Substitutions in a nanobody designed against ribosomal protein L30e

The target was the 50S ribosomal protein L30e from Nitrososphaerota, possibly a single domain of it: MKVLEKVIRDAVAADKYKSGVKEVLQSVKGTKLIIVSKSIDSADRAKLEEQAKAANVAVYEYHGTSVQLGKLCNKPFRITAIAIKSGTAAEIEAIMAEKEAAAAK

The starting nanobody, numbered sequentially along its chain, was: QVQLQESGGGLVQAGGSLRLSCAASGNISSIIYMGWYRQAPGKEREFVAGIFYTAPSYADSVKGRFTISRDNAKNTVYLQMNSLKPEDTAVYYCAARIGSLGPRYWGQGTQVTVSS

Modelled complex:
């Protein structure tokens, strides 16, 4: 997913993100996109989705583990959840639309 | 639970037009995505067009020919198909998603056949 990787790389490079379940929950307002790993605890996943829905923030479920999400973010540590603070509305909608298109199979 | 009902399929000659409708019912609050997919005989189901919130998107093969629109009052999505080609022949399926992490729901499909 080219747009997703670009948005993540740009946000991480500009320090426009928050990582960690607690940190993401504390900063849902103003977040452009929340990304969660598939290994997220079910209670935390439910909390994130509930707060994101209330704030009209999209949640992208990354297919990999927290280790793999950390690598995607160019970090040497696990990332279970990350709040992306940059990116245009068009980019975020393209990410989510492409995910829906790919899930056709 | 969400139920999706497609309509508007049929037989049309190449160059013609059809308008598909997909009406959603049931627990339809929080539908964030509605879209159209198609499956031709012997092929895998492929994306045609979708609306995520208010943003439409299209497969390259249908850009400029198909238009997706949504009527929120009727919880219905439409696919206007113009300049139809024989390769557009397929069963067209409506899909919807509730919430970013919720399940995806599928309709039963409507046949579109484009004759040369």
């Amino acid at each position: 997913m080219k747009v997703l990787e670009k948005v993540i790389r740009d946000a991480v490079a500009a320090d426009k993100y928050k990582s960690g379940v607690k940190e993401v929950l504390q900063s849902v307002k103003g977040t452009k996109l929340i990304i969660v790993s598939k290994s997220i605890d079910s209670a935390d996943r439910a909390k994130l989705e509930e707060q994101a829905k209330a704030a009209n923030v999209a949640v992208y479920e990354y297919h990999g583990t927290s280790v793999q999400l950390g690598k995607l973010c160019n970090k040497p540590f696990r990332i279970t959840a990350i709040a992306i603070k940059s990116g245009t509305a068009a980019e975020i909608e393209a990410i989510m639309a492409e995910k829906e298109a790919a899930a056709a199979k | 639970q969400v139920q999706l009902q497609e309509s508007g399929g049929g037989l049309v000659q190449a160059g013609g037009s059809l308008r598909l409708s997909c009406a959603a019912s049931g627990n339809i609050s929080s539908i964030i995505y509605m879209g159209w997919y198609r499956q031709a005989p012997g092929k895998e189901r492929e994306f045609v067009a979708g609306i995520f919130y208010t943003a439409p998107s299209y497969a390259d093969s249908v850009k400029g020919r198909f238009t997706i629109s949504r009527d929120n009052a009727k919880n219905t999505v439409y696919l206007q198909m113009n300049s139809l080609k024989p390769e557009d022949t397929a069963v067209y399926y409506c899909a919807a998603r509730i919430g970013s992490l919720g399940p995806r729901y599928w309709g039963q499909g409507t046949q579109v056949t484009v004759s040369s």

The structures and effects on binding described here are a prediction model's plausible guesses, and none was measured.

The first round made p.Thr54Arg in the nanobody's CDR2 loop, and it was predicted to be tolerated, with no real gain. Neither design could be placed on the target with confidence, so the longer, positive side chain had no dependable contacts to judge. The starting design remained the incumbent.

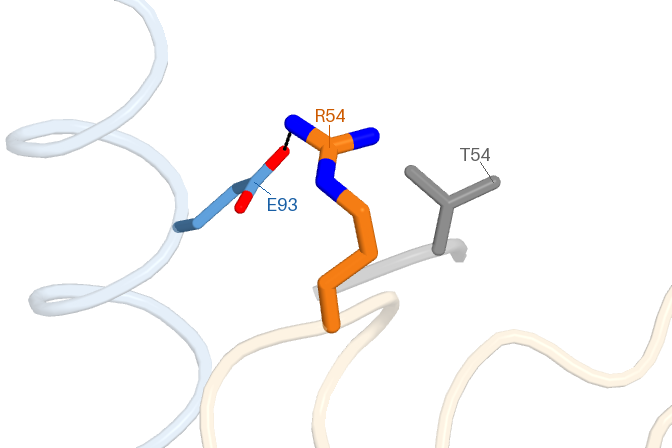
Close-up of p.Thr54Arg with target Glu93, showing the old side chain in gray, the new one in orange and the target in blue. Each close-up shows one of several predicted models, with close polar atoms joined by dashes; the text goes by what most predictions agree on, which may be fewer bonds.

Round two, p.Ser100Asp in CDR3, was a predicted loss. It put a negative charge in place of a small neutral hydroxyl, but with the binding mode still uncertain, no particular repulsion could be blamed.

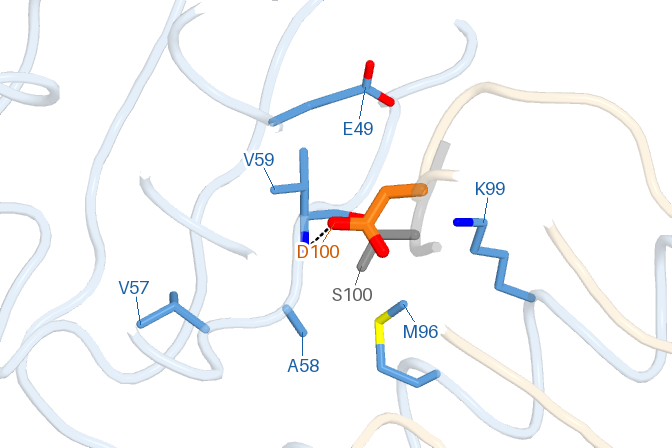
The p.Ser100Asp substitution with target Glu49, Val59 and Lys99.

Next door in CDR3, p.Leu101Arg scored below the incumbent. Exchanging a hydrophobic side chain for a positive one left the nanobody without a reliable pose.

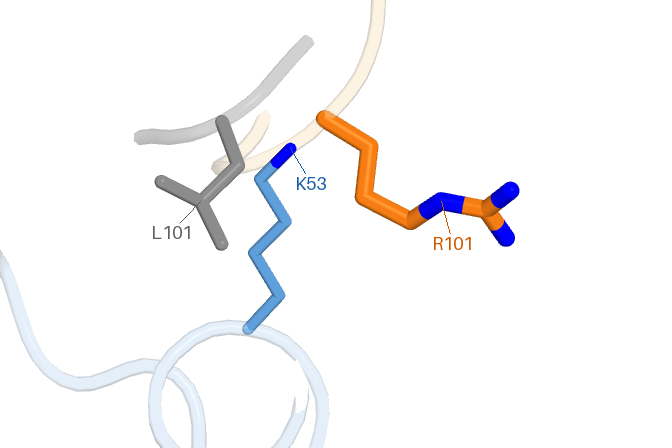
Overlay for p.Leu101Arg, with the old binder laid onto the new pose beside target Lys53.

The opposite charge, p.Leu101Glu, was predicted to be damaging too. There were no trustworthy contacts to read, but losses with both charges suggested that the position might prefer a nonpolar side chain.

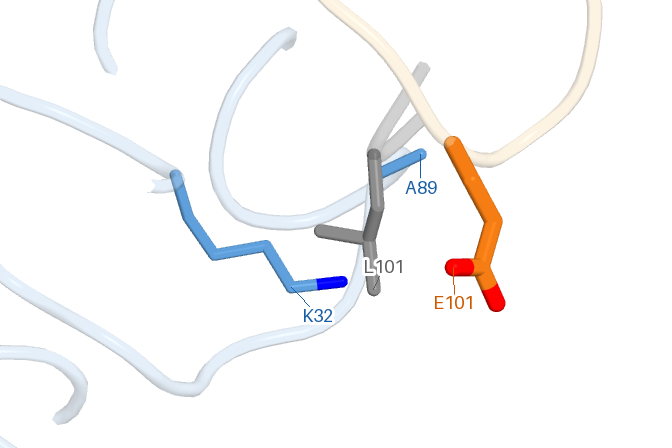
Overlay for p.Leu101Glu with target Lys32 and Ala89.

In CDR1, p.Tyr33Asn was predicted to weaken binding. A small amide offers much less packing surface than an aromatic ring, though the unsettled pose could not show whether that was the cause.

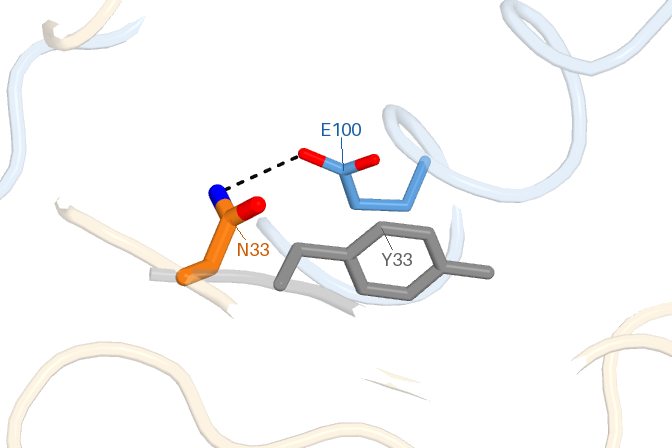
The p.Tyr33Asn substitution with target Glu100.

Round six tried p.Ser100Ile, which scored below the incumbent. A branched hydrocarbon had served no better than an acid here. Both lacked serine's hydroxyl and small size, but neither yielded contacts that could say which mattered.

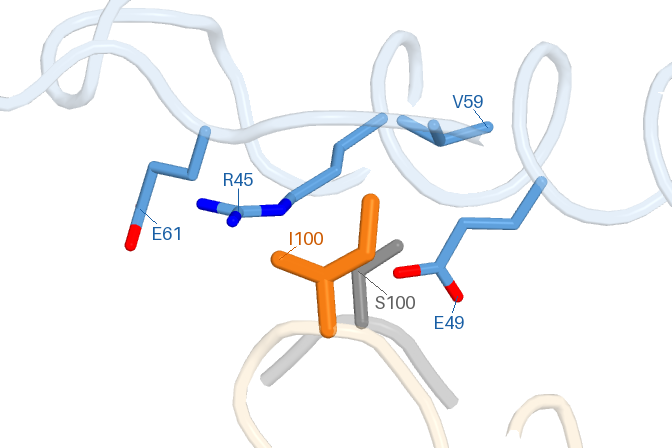
Overlay for p.Ser100Ile with target Arg45, Glu49, Val59 and Glu61.

The CDR2 substitution p.Ser57Thr left predicted binding about unchanged. This variant could be placed on the target, and its threonine, a serine with an added methyl group, just grazed the target's helical Ala97 and Ala101. It brought no clear advantage, so Ser57 stayed.

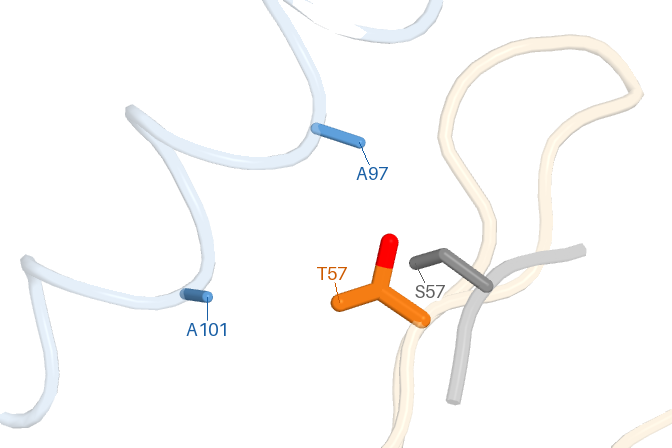
The p.Ser57Thr substitution with target Ala97 and Ala101.

Round eight combined p.Arg97Tyr and p.Leu101Phe in CDR3, for a predicted loss. The pair removed a positive charge and added two aromatic rings. The pose was unresolved, and the loss could not be assigned to either substitution.

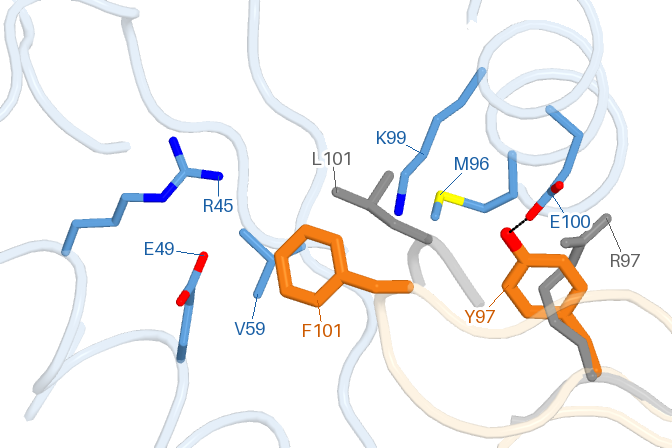
Overlay for p.Arg97Tyr and p.Leu101Phe with target Arg45, Glu49, Met96 and Glu100.

Back in CDR1, p.Tyr33Arg was predicted to be damaging. Again no dependable pose emerged. Since a long charged residue and a short polar one had both fallen behind tyrosine, the ring itself may have been useful.

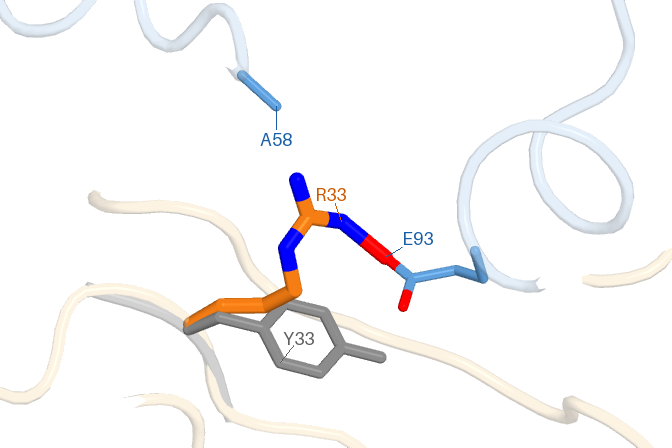
Overlay for p.Tyr33Arg with target Ala58 and Glu93.

With p.Leu101Trp, the design scored below the incumbent and remained hard to place. Tryptophan is largely hydrophobic, so that property alone was apparently not enough. Leucine's moderate size and aliphatic shape probably counted as well.

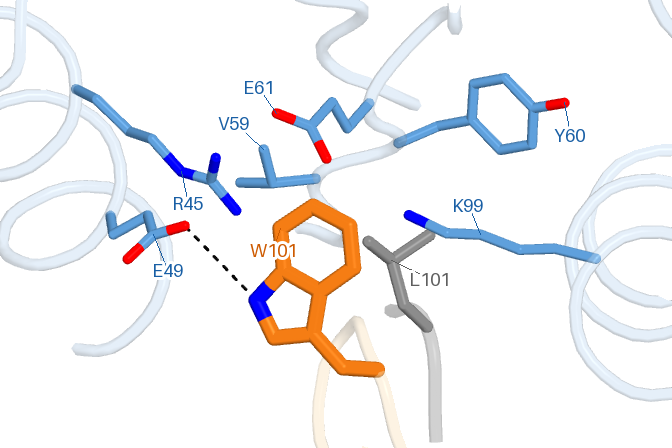
Overlay for p.Leu101Trp with target Arg45, Glu49, Val59 and Tyr60.

Near the end of CDR3, p.Arg104Ser gave a predicted loss. The side chain gave up both its reach and its positive charge, although no interaction could be identified in such uncertain models.

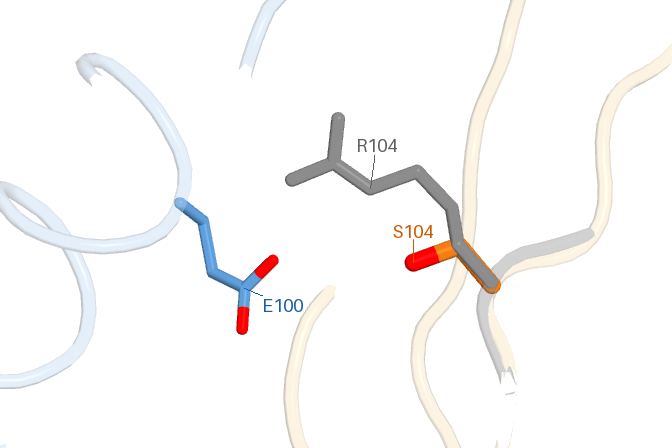
Overlay for p.Arg104Ser with target Glu100.

Round twelve, p.Arg104Asn, was also predicted to weaken binding. Contacts again offered no explanation, but two short, neutral replacements had now fared poorly, hinting that arginine's length or charge mattered.

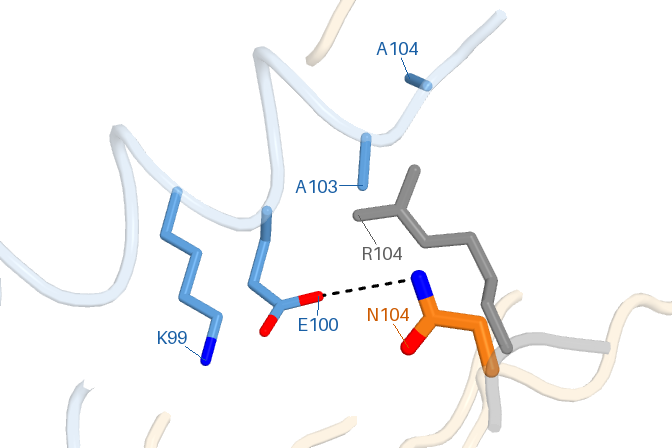
The p.Arg104Asn substitution with target Lys99, Glu100, Ala103 and Ala104.

In CDR2, p.Tyr53Gly was predicted to be advantageous. The nanobody now had an interpretable pose, in which Gly53 only brushed target Glu93. So faint a contact could hardly explain the gain. Removing the ring may have cleared an obstruction, or glycine's flexibility may have let the loop settle against the target helix. This design became the incumbent.

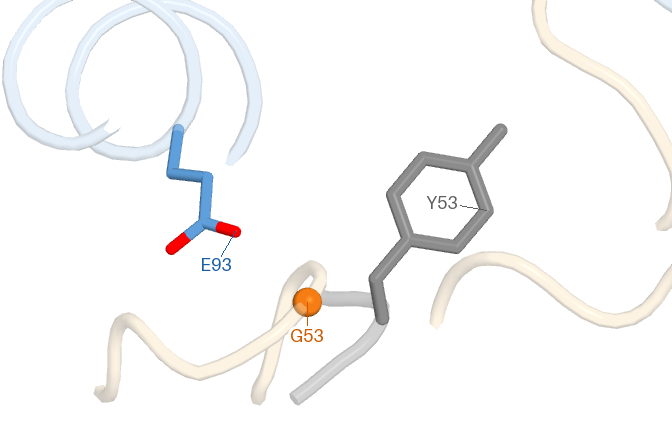
The p.Tyr53Gly substitution with target Glu93.

Round fourteen paired p.Phe52Tyr in CDR2 with p.Gly99Ser in CDR3 and produced a large predicted gain. Tyr52 lay against the target's Glu93, Met96 and Ala97, as the phenylalanine had. Ser99 formed a hydrogen bond to Glu49 on another target helix, which the glycine had scarcely reached, and the backbone of nanobody Gly102 bonded to the same glutamate. Meanwhile, nanobody Glu44 lost its salt bridge to target Lys105, and nanobody Arg104 lost its hydrogen bond to the backbone of target Ala103.

Hydroxyl and backbone amide groups are good donors for a carboxylate, so firmer anchoring of CDR3 on Glu49 was a plausible reason for the gain. Neither substitution was tested alone, however, and both were carried forward.

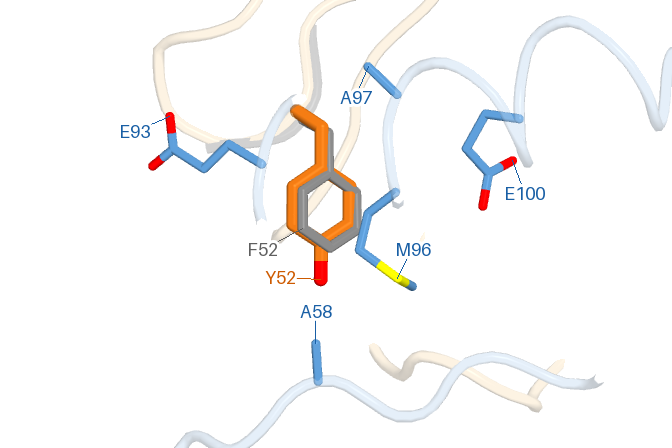
The p.Phe52Tyr substitution with target Ala58, Glu93, Met96, Ala97 and Glu100.

Together, p.Ser57Trp and p.Ser100Gln scored below the new incumbent. Trp57 packed against target Ala94 and Ala97, where serine had made only glancing contact with Ala97 and Ala101. Gln100 kept the serine's bonds to target Glu49 and the Val59 backbone, and extended its contacts to Val57, Ala58 and Lys99. New hydrogen bonds also appeared from the nanobody's Tyr37, Leu101 and Arg104.

Against this, nanobody Tyr52 came away from target Glu93 and Ala97, and the bond from Gly102 to Glu49 disappeared. The larger side chains may have shifted the nanobody, trading valuable contacts for less useful ones, though neither could be singled out. Both were dropped.

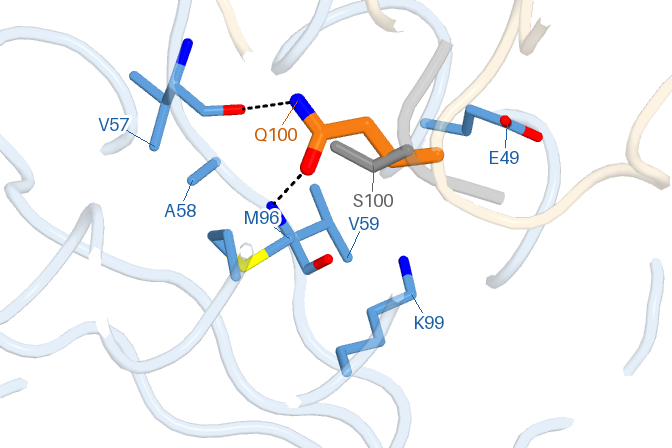
The p.Ser100Gln substitution with target Glu49, Val57, Ala58, Val59 and Lys99.

Round sixteen, p.Tyr52Leu, was predicted to weaken binding severely. Tyrosine had covered target Glu93, Met96 and Ala97, whereas with leucine the nanobody no longer had a convincing pose. Phenylalanine had packed on the same patch, so a broad, flat ring seemed to supply something a branched aliphatic group could not. Tyr52 was retained.

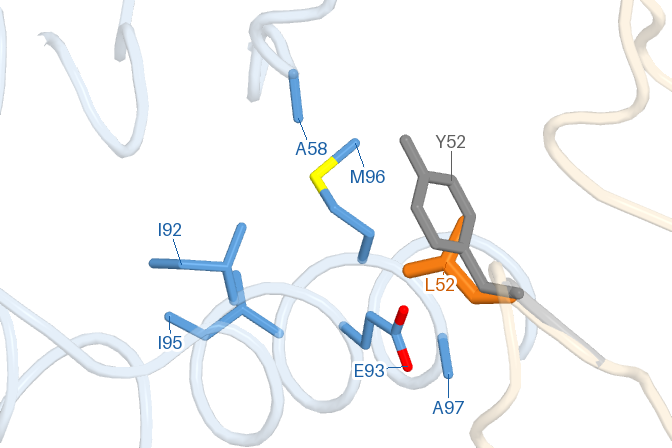
The p.Tyr52Leu variant laid onto the earlier pose, with target Ile92, Glu93, Met96 and Ala97.

The combination of p.Ser57Phe and p.Arg97Lys was predicted to be roughly neutral. Phe57 rested on target Ala97 and Ala101 more fully than serine had. Lys97 preserved arginine's salt bridge to target Glu100, though not its packing there, and was no longer close to the like charge of target Lys99. A hydrogen bond to the Glu100 backbone was gained by nanobody Tyr37 and lost by Arg104. These changes brought no net benefit, and the incumbent stood.

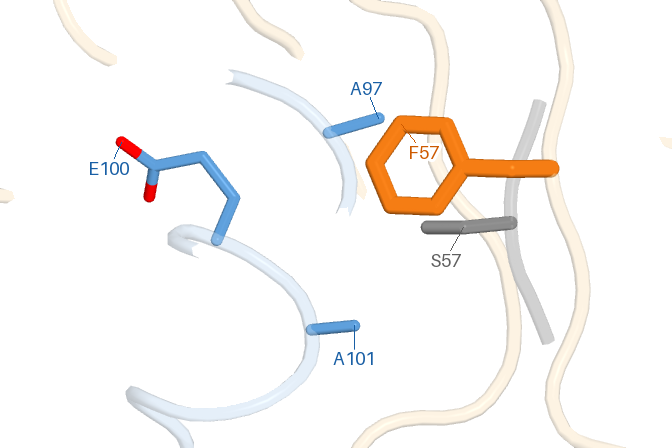
The p.Ser57Phe substitution with target Ala97, Glu100 and Ala101.

On its own, p.Arg97Lys was predicted to strengthen binding. Like arginine, the lysine packed against target Glu100 and formed a salt bridge with it, but it avoided the close approach to target Lys99. Nanobody Arg104 also regained its bond to the backbone of target Ala103. The more compact charged group probably kept the attraction while easing repulsion, and this design became the incumbent. Comparison with the previous round suggested that Phe57 had cancelled the benefit despite its extra packing.

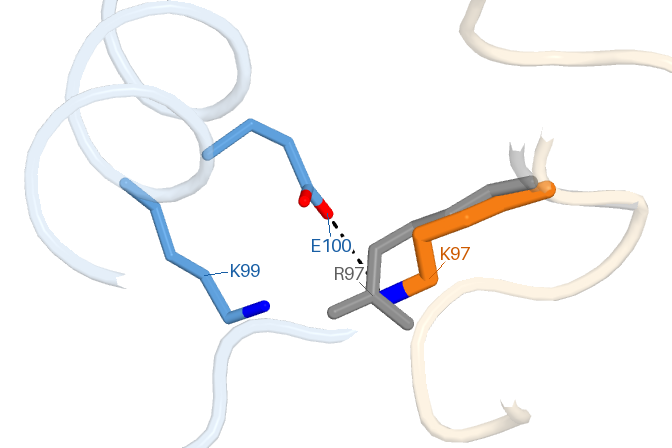
The p.Arg97Lys substitution with target Lys99 and Glu100.

In CDR3, p.Ile98Val was predicted to be tolerated, scoring about level with the incumbent. Both side chains only skimmed target Lys53, so losing one carbon at this peripheral position presumably mattered little. Ile98 was kept.

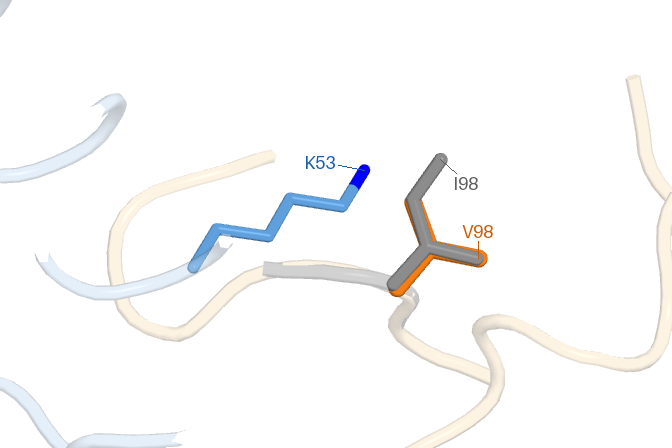
The p.Ile98Val substitution with target Lys53.

The best design overall carried p.Phe52Tyr, p.Tyr53Gly, p.Arg97Lys and p.Gly99Ser. It scored far above the start and had a confidently predicted interface. Its sequence was: QVQLQESGGGLVQAGGSLRLSCAASGNISSIIYMGWYRQAPGKEREFVAGIYGTAPSYADSVKGRFTISRDNAKNTVYLQMNSLKPEDTAVYYCAAKISSLGPRYWGQGTQVTVSS

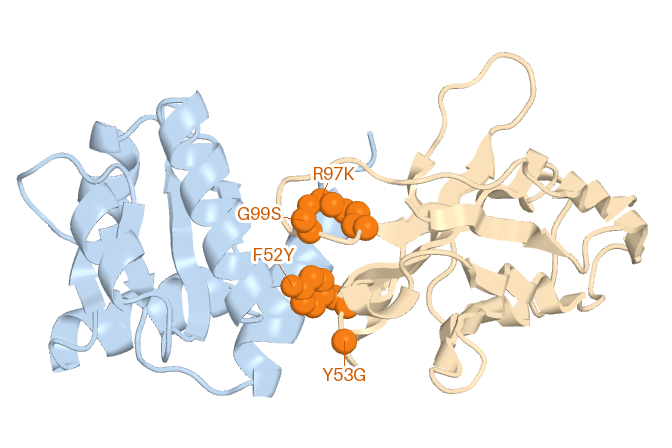
The final complex, with the target in pale blue, the nanobody in pale orange and side chains that differ from the start as orange spheres.

On this target, the predictions favored a binder that covered the helix running from Glu93 to Ala101 while also holding Glu49. The patch of target Glu93, Met96 and Ala97 called for an aromatic ring at nanobody position 52, with glycine preferred to tyrosine at 53. Nanobody Thr54 and Ala55 also engaged Glu93, and Ser57 bonded to the Ala97 backbone. Target Glu100 suited positive and aromatic partners: salt bridges from nanobody Lys97 and Arg104, and packing from Tyr33. In the framework, Tyr37 and Phe47 covered alanines near the target's C-terminus, and Glu44 again paired with target Lys105.

Around target Glu49, the predictions favored neutral hydrogen-bond donors, supplied by nanobody Ser99 and the backbone of Leu101 and Gly102. Small, polar Ser100 bonded to the backbone of target Val59, while the medium-sized Leu101 packed against the target's Arg45, Glu49 and Val59. The predictions argued against leucine at nanobody position 52, charged or aromatic residues at 101, larger residues at 100, short neutral ones at 104 and loss of the ring at 33. Aromatic bulk at 57 brought no predicted benefit, and the positive charge at 97 fared best when it reached target Glu100 without crowding target Lys99.